Q: The target is a secreted protein from Caridea: MKPATLFVVFLCLMGASAQRRRTLESYFDSRKNIEKLIDCFVGVQACTAVEQKIKDQAIATMSNFGQCPVTHCKTQKEREDMQKSMQLLQTKYPDLWNRLVGALILGIDFGRK

The starting nanobody, numbered sequentially along its chain, is: EVQLAESGGGLVEPGGSLRLSCAASGRNVDFLLMGWGRQAPGKQRELVATIRGDGPTKYVDSVKGRFTISRDNAKNTVYLQMNSLKPEDTAVYYCNALYRFRGIIRPSSWGQGTQVTVSS

The two are predicted to dock like this:
Amino acid sequence: MKPATLFVVFLCLMGASAQRRRTLESYFDSRKNIEKLIDCFVGVQACTAVEQKIKDQAIATMSNFGQCPVTHCKTQKEREDMQKSMQLLQTKYPDLWNRLVGALILGIDFGRK
Amino acid sequence: EVQLAESGGGLVEPGGSLRLSCAASGRNVDFLLMGWGRQAPGKQRELVATIRGDGPTKYVDSVKGRFTISRDNAKNTVYLQMNSLKPEDTAVYYCNALYRFRGIIRPSSWGQGTQVTVSS
């Protein structure tokens, strides 16, 4: 399976509102997947090009007090999905959410230096 | 829980000045980031300026040198001093925060904002 196939499959599943919500919630069932993504965001590991784009969207959203601007989330679906992803992170993994906001927005290096 | 109240908007001529205030309240709340955004008619909201609880500030390029954000920690109030106002600064200005309550960092809700109109 090519590396881009998992990303394309994820995007395709984001097409229906109910199916999109369930798929997004399922992604958040794996704490390890979220930790890996956050590790690249905060600089513990290198981000792939795809992960860097998601990082840029997340920074823009957190800097805009929870609302992803059109410069980074060009469709309403992207803005809604980012908002729901932030809510899921806050409710399911508040420690990882705090680590993410602390590192990227507040200049606090949780677990480094 | 957390309440933010914007004030200080008004009608001003180009080149004029206004000072916006944002009074924040909440018990057992740690305000980690506070800031101002604005939304002009028919446009998306844009960030204007932020101030971290430990002091550092950031500005969007279009307001650098003209706007100054500051906070009074004793009053939990954030100010936006707006100088050299231009017609393109016309917008509803709203205040937001990232705050910690019971160990969780949360964004504040949208307020009604305060209208700033720069018109000759």

A: Structures and outcomes here all come from computational prediction, not from binding measurements.

Q: Take G103N, in the binder's CDR3. The glycine's backbone hydrogen-bonds to target N98. What happens?

A: The variant scores level with the starting design, which remains the reference. Asparagine keeps the bond, probably because it needs no particular side chain, though binder R52 stops packing against target L106.

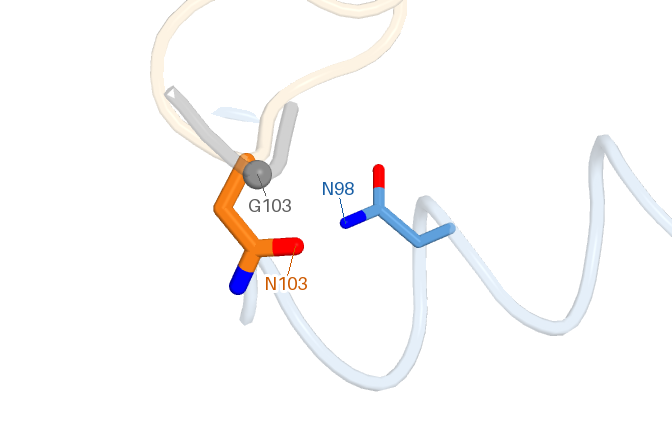
G103N beside target N98, with the old side chain gray, the new one orange and target residues blue. Dashes in these pictures mark polar contacts in a single prediction; the discussion ignores those that don't recur across predictions.

Q: What about G103L with P107G? Besides that glycine, this replaces a CDR3 proline resting on target F65.

A: It scores far below the reference, with no reliable binding pose. Trading a rigid proline for glycine may loosen the loop, but the leucine could also be responsible.

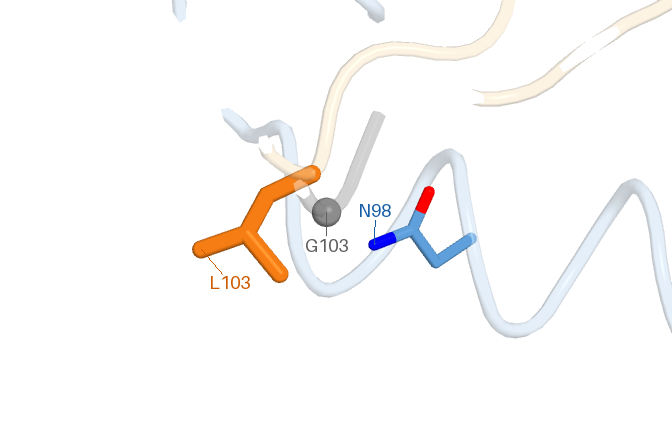
G103L with target N98.

Q: And G35F with N96V? In the binder, G35 of CDR1 grazes target F65, while N96 of CDR3 packs against it.

A: This pair falls far below the reference, and the model cannot place it confidently. A large ring at 35 might crowd F65, although the two mutations cannot be separated.

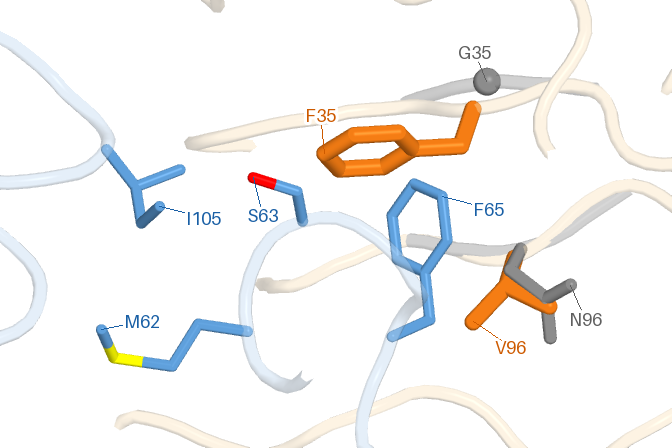
G35F and N96V, laid onto the reference pose, with target M62, S63, F65 and I105.

Q: Suppose G35D alone replaces that glycine at the edge of target F65.

A: The score is below the reference, and the pose is uncertain. Aspartate would put a charge beside a hydrophobic ring, where there may be little room for any side chain.

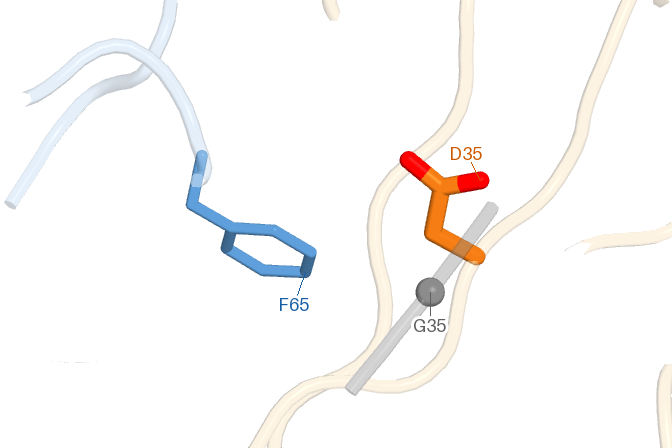
G35D near target F65.

Q: Binder I105, in CDR3, makes backbone hydrogen bonds to target W97 and N98 and packs against N98 and V101. How does I105L fare?

A: Far below the reference, without a dependable pose. Leucine is equally hydrophobic but branches farther from the backbone, so shape seems to matter against this target helix.

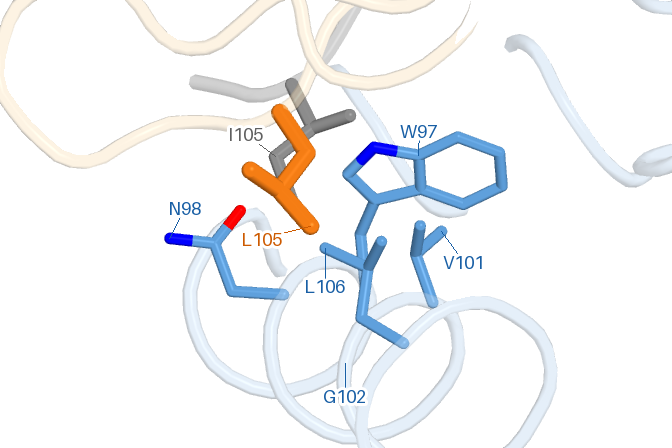
I105L with target W97, N98, V101, G102 and L106.

Q: Consider L33F with G35S, both in CDR1. The leucine lies against target F65, which the glycine just brushes.

A: The variant lands far below the reference and has no convincing placement. Both mutations add bulk near F65, so crowding is plausible.

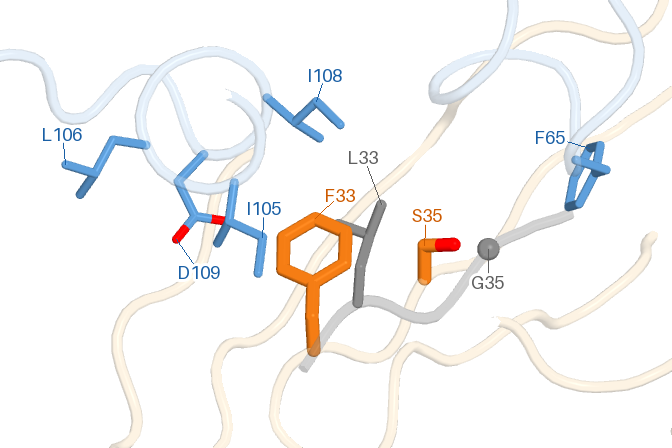
L33F and G35S with target F65, I105, L106, I108 and D109.

Q: What of L33P with I105V? The leucine contacts target F65, and the isoleucine holds target W97, N98 and V101.

A: These score far below the reference, leaving the binding mode unresolved. Proline can distort a strand and valine offers less packing surface; either could contribute.

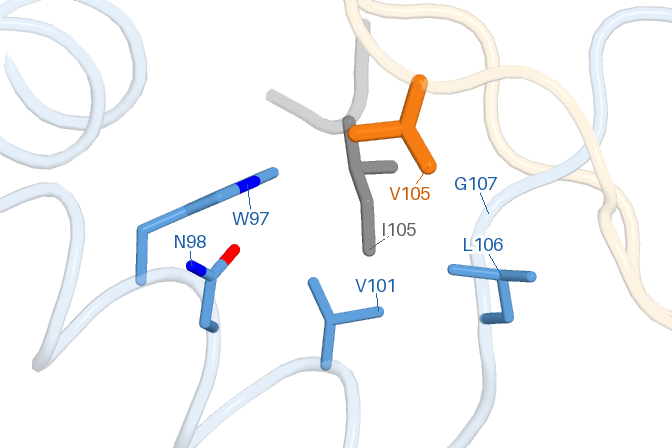
I105V with target W97, N98, V101, L106 and G107.

Q: Now L98Y with S108G, in CDR3. The leucine packs against target F65, and the serine has no lasting target contact.

A: This variant scores far above the reference and replaces it. Binder Y98 packs against target M62, F65 and V101 and hydrogen-bonds to the M62 backbone. Tyrosine plausibly suits this spot by pairing a broad ring with a hydroxyl that reaches the main chain. In the binder's framework, Q44 gains contact with target P69 and a bond to the V70 backbone, and W110 meets F65, while binder P107 leaves it. G108 makes no steady contact, but could help by reshaping the loop.

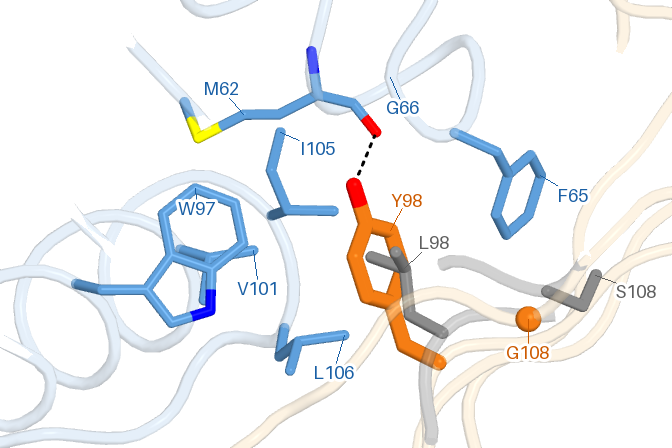
L98Y and S108G with target M62, F65, G66, W97, V101, I105 and L106.

Q: On that background, what do L32P and G55T do? The CDR1 leucine touches target L106; the CDR2 glycine has no steady partner.

A: The score is essentially unchanged, so neither is kept. Proline still packs against L106 and threonine finds no partner, which may explain the tolerance. Binder P107 regains target F65, while binder Q44 loses target P69.

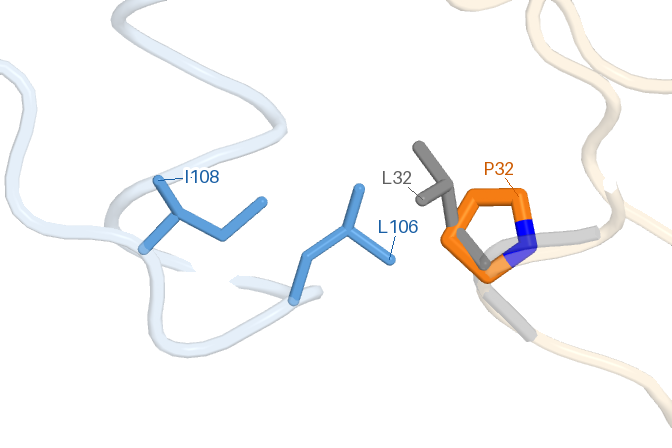
L32P with target L106 and I108.

Q: How about L33V with T50L? Binder L33 now covers target F65 and L106, and T50, in CDR2, touches F65.

A: Together they score below the reference. Binder L50 reaches target S63, F65 and F110, and binder R45, R52 and P56 gain contacts. However, V33 swaps its partners for target I105, binder L47 loses F65, and binder Y98 loses target V101. The new contacts apparently do not repay the disturbed packing.

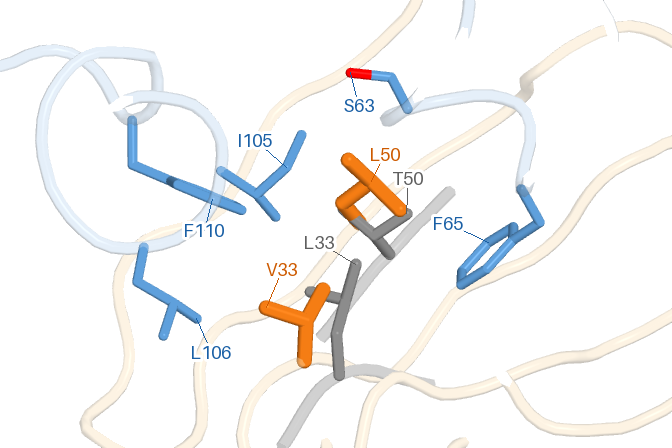
L33V and T50L with target S63, F65, I105, L106 and F110.

Q: And L33I with N96I? Both original residues touch target F65, and the leucine also touches target L106.

A: That puts the design far below the reference. Binder I96 still meets F65 and binder Y98 adds target I105, but I33 keeps only L106. Losing leucine's reach to F65, or asparagine's polarity, may hurt, though the contacts hardly explain so large a drop.

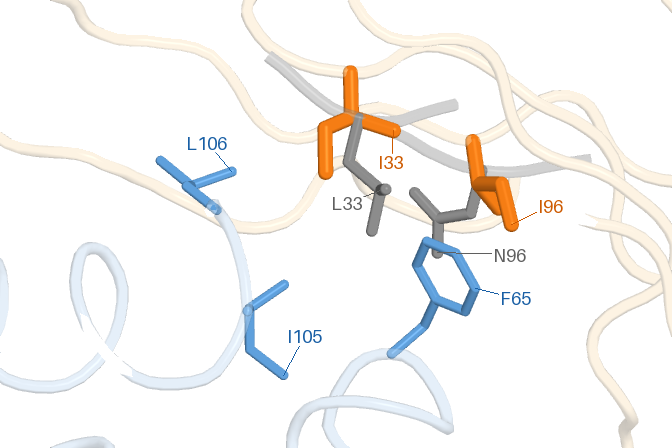
L33I and N96I with target F65, I105 and L106.

Q: Take R100K with I105L, in CDR3. The arginine skims target I108; the isoleucine bonds to target W97 and N98 and packs against N98, V101 and now L106.

A: The pair comes in below the reference. This time leucine keeps a pose and the backbone bonds, but misses L106, again suggesting a poorer shape. Lysine makes no steady contact, and binder P107 returns to target F65.

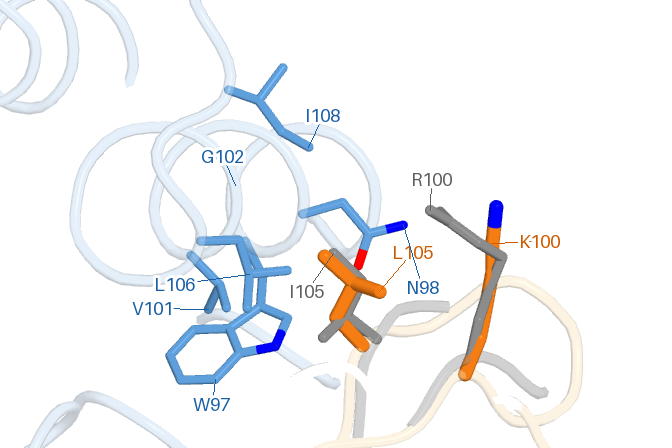
I105L and R100K with target W97, N98, V101, G102, L106 and I108.

Q: What happens with N96Y and I105R? The asparagine adjoins target F65, and the isoleucine sits on the helix carrying target V101.

A: The score drops far below the reference, and no trustworthy pose emerges. Tyrosine may overfill the space by F65, while arginine brings charge to a largely hydrophobic patch.

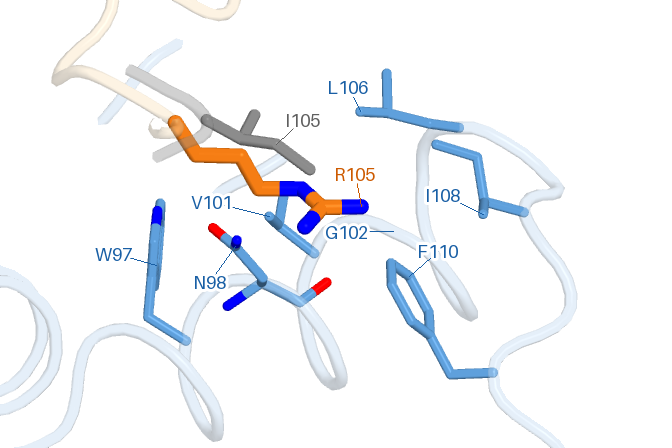
I105R, laid onto the reference pose, with target W97, N98, V101, G102, L106, I108 and F110.

Q: Binder I104, in CDR3, packs against target P94. What does I104L do?

A: It ties with the reference, near enough, and is not carried forward. Leucine also packs against P94, so this contact seems undemanding about branching.

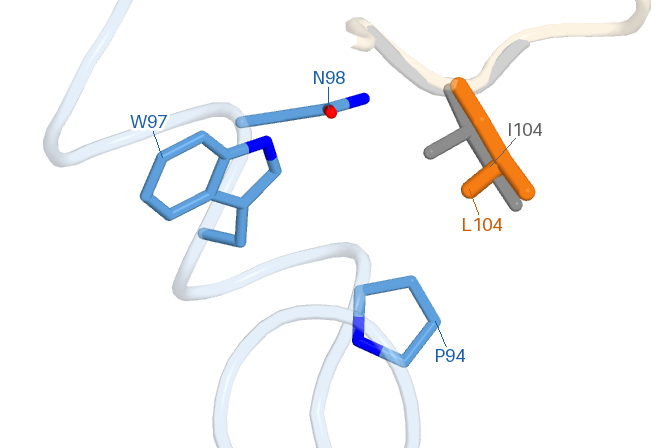
I104L with target P94, W97 and N98.

Q: Consider Y98H with I105V. The tyrosine bonds to target M62 and packs against M62, F65 and V101; the isoleucine spans target W97, N98, V101 and L106.

A: This scores far below the reference, with its placement in doubt. Histidine is shorter and more polar than tyrosine, and valine is smaller than isoleucine, so both contact sites may weaken.

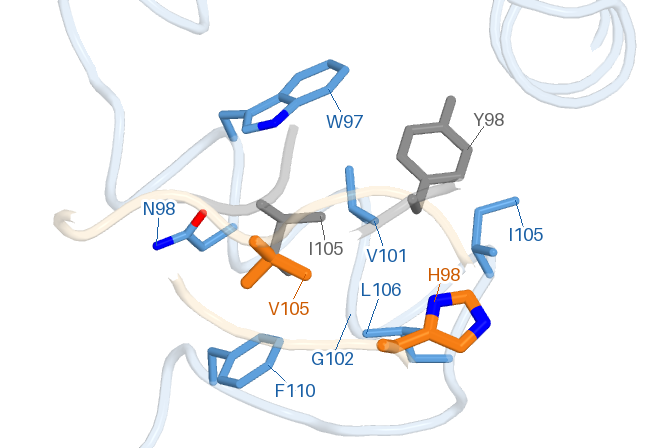
I105V and Y98H with target W97, N98, V101, G102, I105, L106 and F110.

Q: And G53S with I104V? The CDR2 glycine has no regular target contact, and the isoleucine leans on target P94.

A: The variant scores above the reference and takes its place. Valine keeps P94, and serine has no steady partner. Elsewhere, binder Y98 adds target I105, binder P107 regains target F65 as binder L47 loses it, and binder W110 hydrogen-bonds to target Q67. The loops may settle differently, but the contacts do not show which mutation helps.

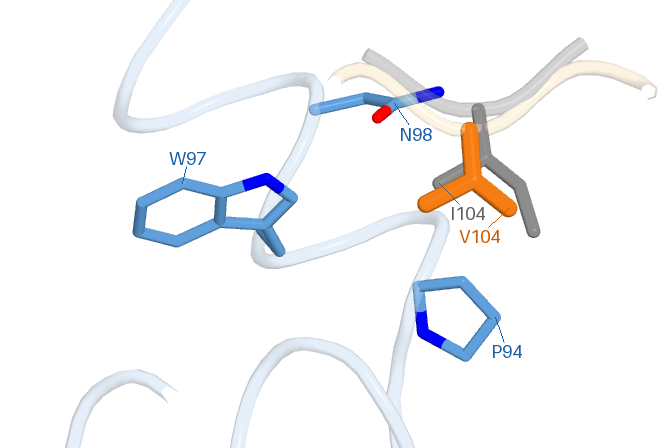
I104V with target P94, W97 and N98.

Q: Binder P107 is back against target F65. How does P107M fare?

A: Methionine lifts the score above the reference, giving a new one. It retains F65 and adds target G66 and W97, probably because its long, flexible, hydrophobic side chain reaches farther than proline. Binder L32 gains target I108 and binder Y98 gains target L106, although binder W110 loses its bond to target Q67.

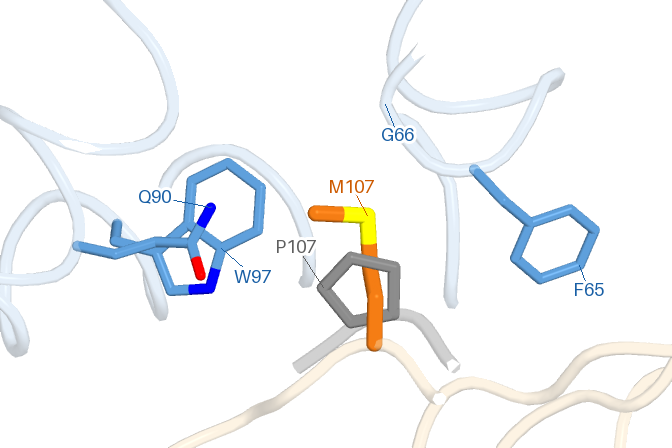
P107M with target F65, G66, Q90 and W97.

Q: What about L33F with I105R? The leucine packs against target F65 and L106. The isoleucine bonds to target W97 and N98 and packs against N98, V101, L106 and F110.

A: The result is far below the reference, with no clear pose. Extra bulk at 33 and charge at 105 are both plausible causes; neither mutation is tested alone.

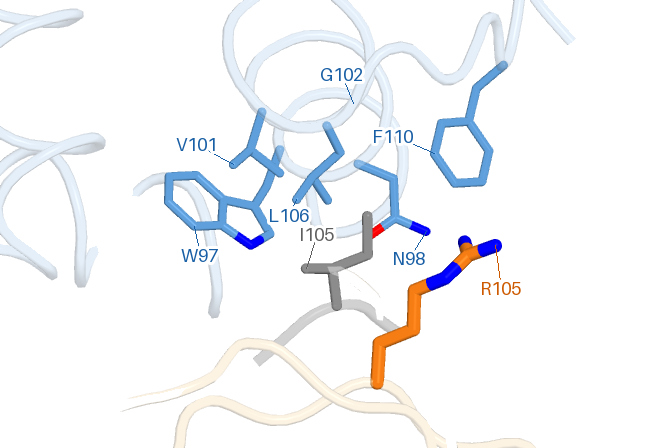
I105R, laid onto the reference pose, with target W97, N98, V101, G102, L106 and F110.

Q: Which design is best overall?

A: The one carrying G53S, L98Y, I104V, P107M and S108G. It scores far above the start and has a confidently predicted interface: EVQLAESGGGLVEPGGSLRLSCAASGRNVDFLLMGWGRQAPGKQRELVATIRSDGPTKYVDSVKGRFTISRDNAKNTVYLQMNSLKPEDTAVYYCNAYYRFRGVIRMGSWGQGTQVTVSS

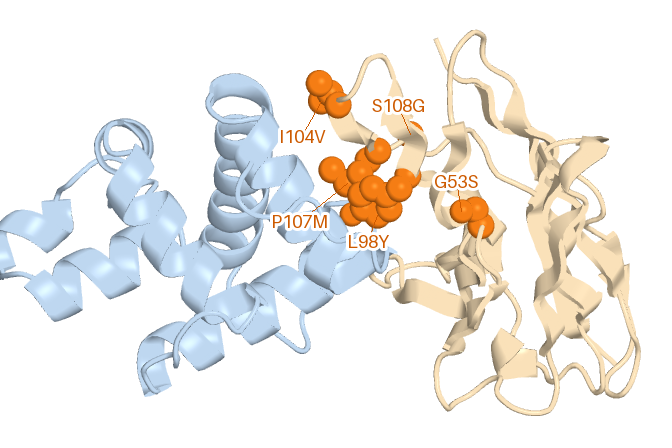
The final complex, with the target pale blue, the binder pale orange and side chains that differ from the start as orange spheres.

Q: What does this target want from a binder?

A: The predictions favor close packing around target F65 and the helical patch from W97 to L106. On the binder, that means tyrosine at 98, bonding to the target M62 backbone; methionine at 107, reaching target F65 and W97; and isoleucine at 105, combining hydrophobic fit with backbone bonds to target W97 and N98. Binder L33, N96 and W110 also surround F65, binder R52 bonds to the target L106 backbone, and framework Q44, R45 and L47 hold the target's S63 to V70 stretch.

Binder positions 32 and 104 accept some other hydrophobic residues, and 103 accepts asparagine. The predictions favor leaving binder G35 and I105 alone, particularly avoiding charge there. Every variant replacing binder L33 or N96 also scores below its reference, although those mutations always come paired with another.